Redesigning a helical minibinder for a Microbacteriaceae tail assembly chaperone

The binder covers a largely helical surface of its target, a tail assembly chaperone from Microbacteriaceae. Leucine, valine, methionine and phenylalanine side chains make the middle of this surface greasy, while acidic residues, serines and loop backbone offer polar partners around it.

Target sequence: MATRATKPAPAFTDADFDNWTEDDEDKAIAALAPDVKHIIVEKKFVGRFEDGVIVQLPLNITLDDLDALSESTENPVEQVKSMLRTIGGEDAVREFSAHNFTETLAMTTRFFDVFQRVAGAKLPES

Starting binder, 66 residues: HRPHREDLRQIYRQLFAAFEFFFFVNLLLIIIEFGGDDDDAVEYYFELRREAKELFRQLARELLDQ

In silico complex, binder last:
């Protein structure tokens, strides 16, 4: 049995591009969808990335914590890291930074959805 | 004259919406800068970021003054 240990760097042909269909694209995009999950335990959002790594983000952040975030500046990457650091500390910065951006975006979307719902539930009722 | 509870609920919702928007505008700026978009588009999103930050700060200060 003769097998190639690795395929050479991909050599793309014109047919690879010309035969690409919308169905091929839909399937490829669906396979790339990040598989992130979360649970809510006590006052924490607990997220799990595709590789099983856990991030914990508190849901009881104060207005003073949020106001302090607005003092950070300039570079958008550093601003995102600063906001993550305020929310979940250096652990949150490390875990989000270590994962690809589509997972980070999906995890962030899940967190803010929960965060807004918890914040809405805690408002005084009229 | 006390703020109506429904007014406080609305301000609180706006605060968290502004906070989320500010966060996602920073993510959008990362994507746009990575993609090499034109300078006018980048300037537009930096202006949006500044406006979102100002709105967030104003709403936070209004709630803290309650």
């Amino acid at each position: 049995m003769a097998t190639r240990a690795t395929k050479p760097a991909p050599a793309f042909t014109d047919a690879d591009f010309d035969n690409w269909t919308e169905d091929d694209e839909d399937k490829a995009i669906a396979a790339l969808a990040p598989d992130v999950k979360h649970i809510i335990v006590e006052k924490k959002f607990v997220g799990r990335f595709e590789d099983g790594v856990i991030v914990q983000l508190p849901l009881n952040i104060t207005l003073d914590d949020l106001d302090a975030l607005s003092e950070s500046t300039e570079n958008p990457v550093e601003q995102v890291k600063s906001m993550l650091r305020t929310i979940g500390g250096e652990d949150a910065v490390r875990e989000f930074s270590a994962h690809n951006f589509t997972e980070t975006l999906a995890m962030t979307t899940r967190f803010f959805d929960v965060f807004q719902r918890v914040a809405g539930a805690k408002l005084p009722e009229s | 004259h006390r703020p109506h509870r429904e007014d406080l609920r609305q301000i609180y919702r706006q605060l968290f919406a502004a906070f989320e928007f500010f966060f996602f505008v920073n993510l959008l700026l990362i994507i746009i800068e990575f993609g090499g978009d034109d300078d006018d588009a980048v300037e537009y999103y930096f202006e949006l970021r500044r406006e979102a930050k100002e709105l967030f700060r104003q709403l936070a200060r209004e709630l803290l003054d309650q």

None of these binders has been made or tested; all structures and binding effects are computed. In the starting model, the binder's first helix supplies most of the interface, and its second runs past the target from Leu63 to Pro76. Each mutant is built on the best design so far, called the parent.

Mutant 1. Glu20Pro and Phe22Trp both alter the first helix. Glu20 lies against target Phe112 and hydrogen-bonds to Gln116, while Phe22 rests on target Gln79 and Met83. Carrying both, the binder is predicted to interact more weakly than the parent. No reliable bound arrangement emerges. Proline may disrupt the helix, but this pair cannot tell us which substitution is responsible.

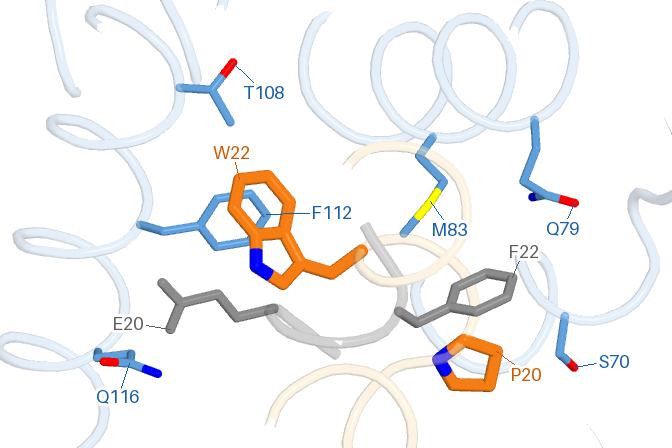
Phe22Trp and Glu20Pro are overlaid on the parent's pose, with old side chains gray, new ones orange, and target residues, including Gln79, Met83, Phe112 and Gln116, blue. The close-ups each come from a single predicted structure, whose polar contacts are dashed; only those that persist from model to model count as bonds in the text.

Mutant 2. Glu20Gly removes the side chain that reaches target Phe112 and Gln116, and Arg57Lys replaces a second-helix residue hydrogen-bonded to target Ser70. The modelled interface is plausibly as stable as before, and the parent stays. Gly20 only grazes Phe112, Lys57 finds no lasting partner, and binder Leu27 gains target Thr108. Binder Arg5 and Tyr12 also lose some contact with the target's C-terminal tail. Neither replaced side chain seems essential here.

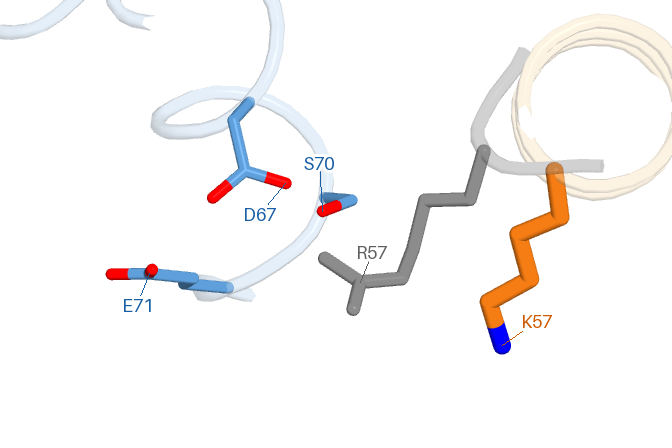
Arg57Lys is shown beside target Asp67, Ser70 and Glu71.

Mutant 3. Phe22Trp, now alone, enlarges the ring lying on target Gln79 and Met83. With it in place, the target is predicted to be engaged worse than by the parent. The binder cannot be placed with confidence, so I can only infer that the larger indole is hard to accommodate in this parent.

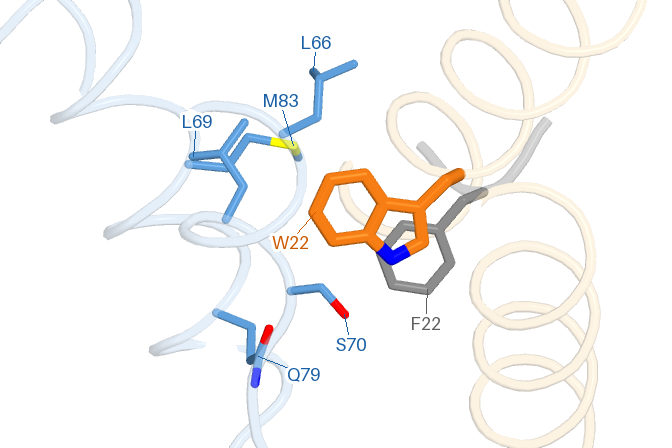
Phe22Trp is shown among target Leu66, Leu69, Ser70, Gln79 and Met83.

Mutant 4. Glu33Gln neutralizes a first-helix residue that just brushes target Pro76. Its computed effect on binding is essentially nil, and it is not kept. Glutamine makes the same glancing contact, while binder Arg5 stops packing against target Glu125 and Ser126. The charge at this peripheral position probably matters little.

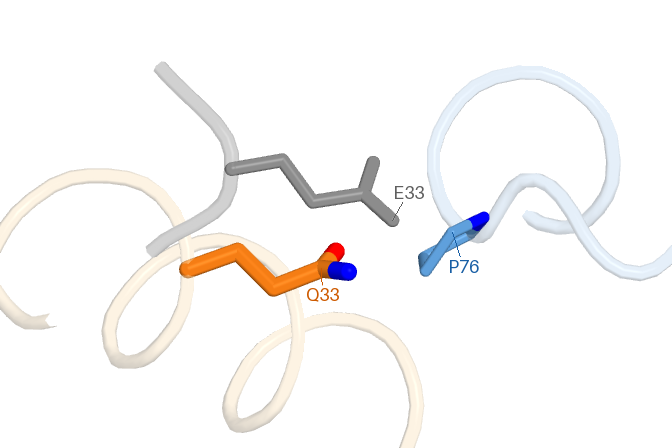
Glu33Gln is shown next to target Pro76.

Mutant 5. Arg49Ser, Arg57Lys and Leu64Tyr all fall in the second helix. Arg49 hydrogen-bonds to the backbone of target Glu74, Arg57 bonds to target Ser70, and Leu64 touches target Leu63. With these three, the binder's predicted interaction is weaker than the parent's, and its position is uncertain. Since Lys57 is tolerated in mutant 2, I suspect the loss of Arg49 or the bulk of Tyr64.

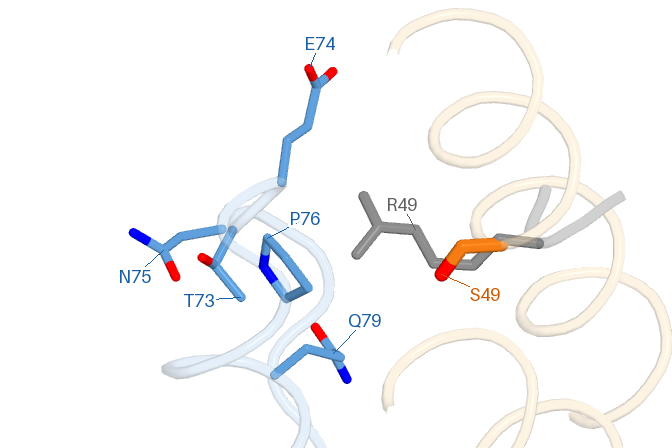
Arg49Ser is shown near target Thr73, Glu74, Asn75 and Pro76.

Mutant 6. Phe22Thr puts a small polar side chain in place of the ring on target Gln79 and Met83. The computed interface is plausibly less stable. There is no dependable complex to inspect, but threonine would cover less of the methionine, and its branching near the backbone is unfavorable in a helix.

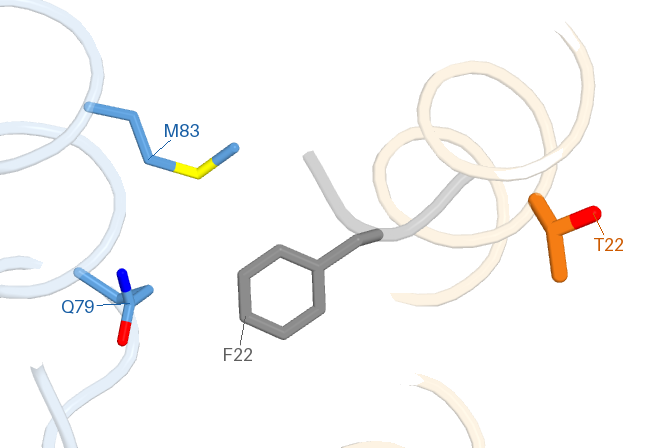
Phe22Thr is overlaid on the parent's pose beside target Gln79 and Met83.

Mutant 7. Ala17Gln, Phe23Ile and Asn26His come together on the first helix. Ala17 skims target Gln116, and Asn26 meets target Pro76 and Gln79. Phe23 sits among target Val80, Met83, Leu84, Thr108 and Phe112. With these substitutions, predicted engagement is poorer than the parent's. The binder has no well-defined placement. Isoleucine may fill the hydrophobic pocket less well than a flat ring, although either companion substitution could contribute.

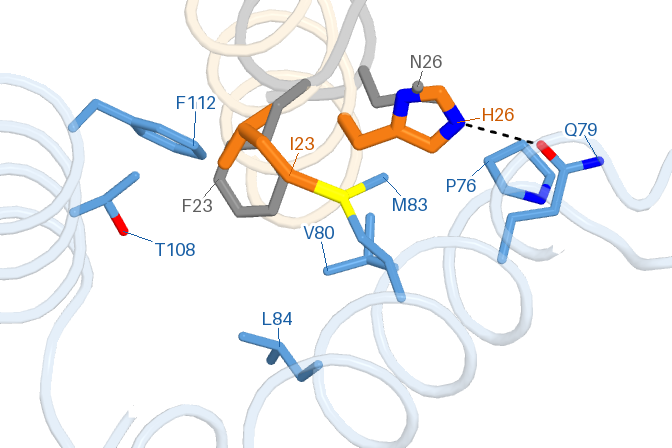
Phe23Ile and Asn26His are shown with target Pro76, Gln79, Val80, Met83, Leu84 and Phe112.

Mutant 8. Arg5Lys, Glu20Leu and Leu29Ile span the first helix. Arg5 lies along target Pro124 to Ser126 and bonds to the Glu125 backbone, Glu20 meets target Phe112 and Gln116, and Leu29 touches target Pro76. The combination is expected to reduce binding, so the starting design remains the parent. No trustworthy contacts are available to explain the loss.

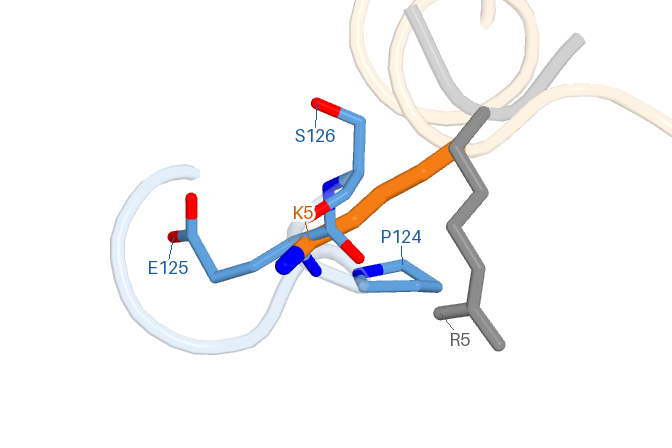
Arg5Lys is overlaid on the parent's pose near target Pro124, Glu125 and Ser126.

Mutant 9. Arg9His changes a first-helix residue lying on target Leu123, and Ala60Ile enlarges a second-helix residue with no consistent target contact. Carrying both, the binder forms a stronger predicted interaction and becomes the parent. His9 keeps the Leu123 contact, and Ile60 now reaches target Leu66 and Asp67, though binder Arg5 loses its packing with target Glu125. The added nonpolar surface at position 60 is an attractive explanation, but neither substitution is tried alone.

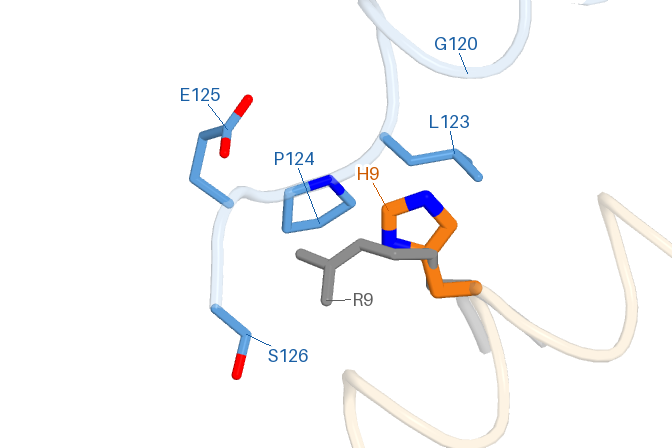
Arg9His is shown with target Gly120 and Leu123 through Ser126.

Mutant 10. Phe16His alters a first-helix ring that, in this parent, contacts target Phe115 and Ala119. The interface is predicted to be far less stable, and no convincing bound geometry appears. A likely reason is that imidazole's nitrogens need hydrogen-bond partners, which these nonpolar side chains cannot supply.

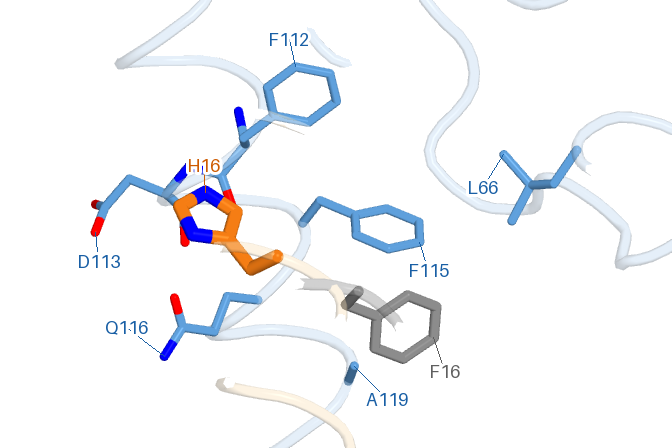
Phe16His is shown near target Leu66, Phe115, Gln116 and Ala119.

Mutant 11. Glu20Asp, Phe23Leu and Asn26Phe affect successive turns of the first helix. Glu20 contacts target Phe112 and Gln116, Phe23 fills the pocket around target Met83, and Asn26 touches target Pro76 and Gln79. With all three in place, modelled engagement is far worse than the parent's, and the new contacts cannot be assigned. As in mutant 7, positions 23 and 26 change together, so a poorly filled pocket and crowding near Pro76 are both candidates, as is the shorter acid at position 20.

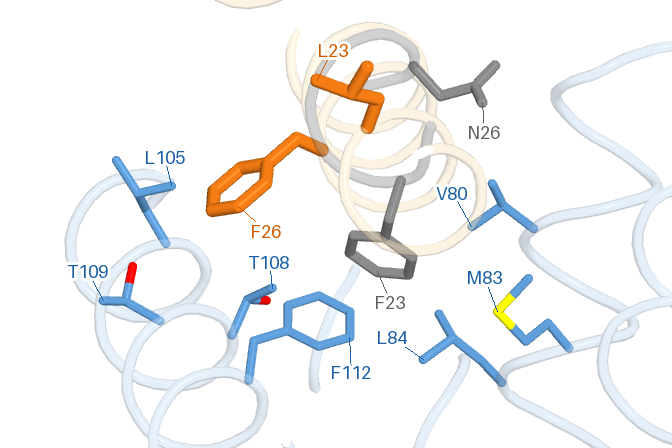
Phe23Leu and Asn26Phe are shown with target Val80, Met83, Leu84, Leu105, Thr108 and Phe112.

Mutant 12. Phe16Ala trims the side chain on target Phe115 and Ala119 to a methyl group. This improves predicted binding and is carried forward. Ala16 sits against target Phe115 and Gln116, binder Leu15 gains target Leu66, and binder Phe24 takes over from Leu27 on target Leu105. The smaller residue may let the helix settle differently. Together with the histidine result, this suggests that the site needs nonpolar character more than bulk.

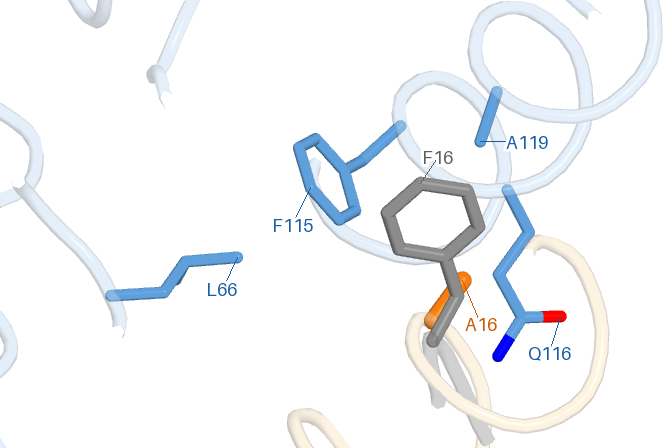
Phe16Ala is shown beside target Leu66, Phe115, Gln116 and Ala119.

Mutant 13. Tyr12Val and Arg49Tyr change one residue in each helix. Tyr12 lies on target Leu123 and Pro124, while Arg49 touches target Glu74 and bonds to its backbone. The resulting interface is computed to be much less stable, with no clear docking position. Arg49 is also replaced in mutant 5, which hints that its hold on the loop matters, but losing the Tyr12 ring could be equally important.

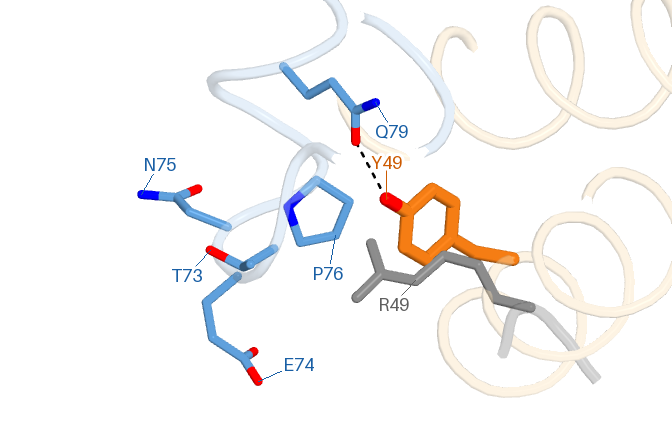
Arg49Tyr is shown near target Thr73, Glu74, Asn75 and Pro76.

Mutant 14. Leu64Lys introduces a positive charge near the end of the second helix, where leucine touches target Leu63 and Asp67. With lysine in place, the target is predicted to be engaged better, and this becomes the parent. Lys64 still lies against target Leu63 and now forms a salt bridge with Asp67, so its hydrocarbon stem and charged tip probably suit this mixed patch. Binder Arg57 also gains a salt bridge to target Glu71, while binder Ile30 and Ile60 reach target Val80 and Leu63, respectively.

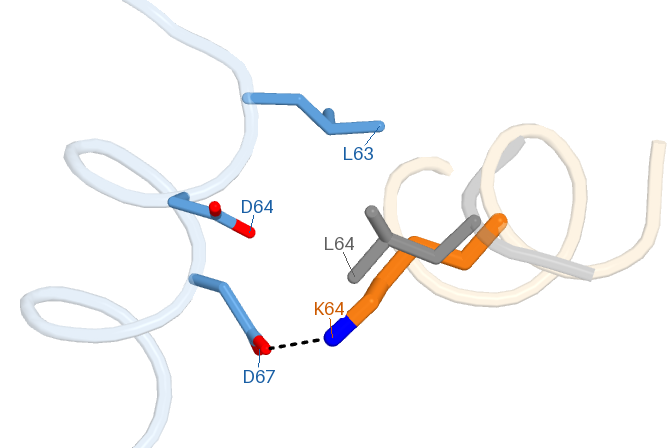
Leu64Lys is shown with target Leu63, Asp64 and Asp67.

Mutant 15. Arg13Ile and Phe22Trp in the first helix accompany Lys53Gln in the second. Arg13 touches target Gly120, Phe22 rests on target Gln79 and Met83, and Lys53 bonds to the backbone of target Ser72. Together they improve computed binding, and all are kept. Ile13 stays on Gly120, Trp22 adds target Leu69 and Ser70 to the old ring's partners, and Gln53 bonds to the backbones of both Ser70 and Ser72. Binder Tyr12, Leu15 and Phe24 give up target Leu123, Leu66 and Phe112, respectively. Tryptophan is unfavorable in mutant 3, so the accompanying or inherited substitutions may make room for it, or may simply outweigh its cost.

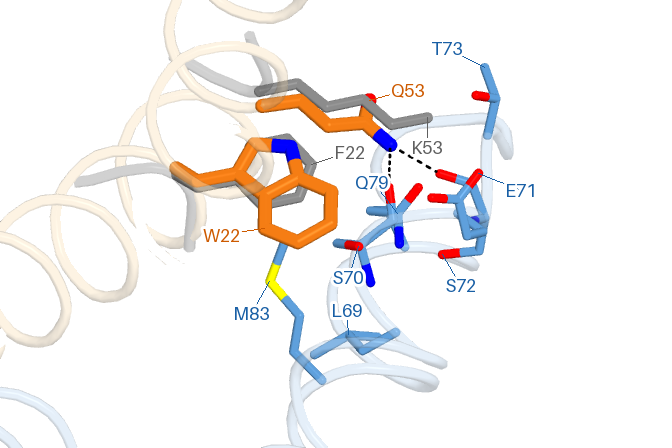
Phe22Trp and Lys53Gln are shown with target Leu69, Ser70, Ser72, Gln79 and Met83.

Mutant 16. His9Arg, Phe23Gln and Gln53Ser involve both helices. His9 touches target Gly120 and Leu123 and bonds to the Gly120 backbone, Phe23 occupies the pocket around target Met83, and Gln53 bonds to target Ser70 and Ser72. Carrying these, the binder has a far weaker predicted interaction, and the parent stands. No credible pose results. Burying an amide in the greasy pocket seems the likeliest cost, though lost backbone hydrogen bonds may add to it.

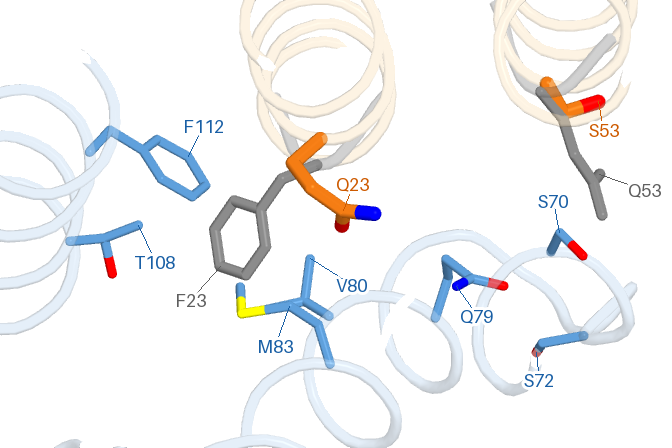
Phe23Gln and Gln53Ser are shown with target Ser70, Ser72, Val80, Met83, Thr108 and Phe112.

The best design overall is mutant 15, which is predicted to bind far better than the start and has a confidently modelled interface. It carries Arg9His, Arg13Ile, Phe16Ala, Phe22Trp, Lys53Gln, Ala60Ile and Leu64Lys.

Final sequence: HRPHREDLHQIYIQLAAAFEFWFFVNLLLIIIEFGGDDDDAVEYYFELRREAQELFRQLIRELKDQ

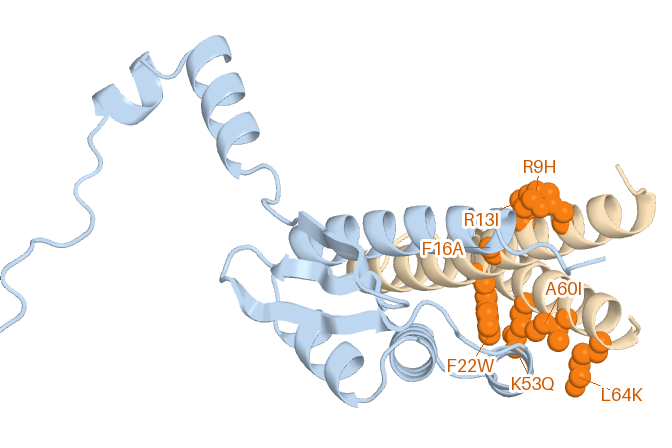
The whole final complex is shown with the target pale blue, the binder pale orange, and side chains that differ from the start as orange spheres.

Against this target, the predictions favor an aromatic center on the binder's first helix. Phe19 and Phe23 cover the hydrophobic surface around target Met83 and Phe112, and binder Leu27, Leu29, Ile30 and Ile31 extend the cover toward target Pro76, Val80 and Phe101. Binder position 16 does best with a small nonpolar residue. Position 22 suits an aromatic one, with tryptophan succeeding only alongside other substitutions.

Around that center, the favored binder has an aliphatic residue at position 60 against target Leu63 and Leu66, and positive charges at 57 and 64 facing target Glu71 and Asp67. Hydrogen-bond donors at binder positions 5, 9, 49 and 53 meet the target's backbone. The predictions argue against histidine at 16 and threonine at 22. They also caution against proline within the first helix and against replacing binder Phe23, Asn26 or Arg49, although that evidence comes only from combined substitutions.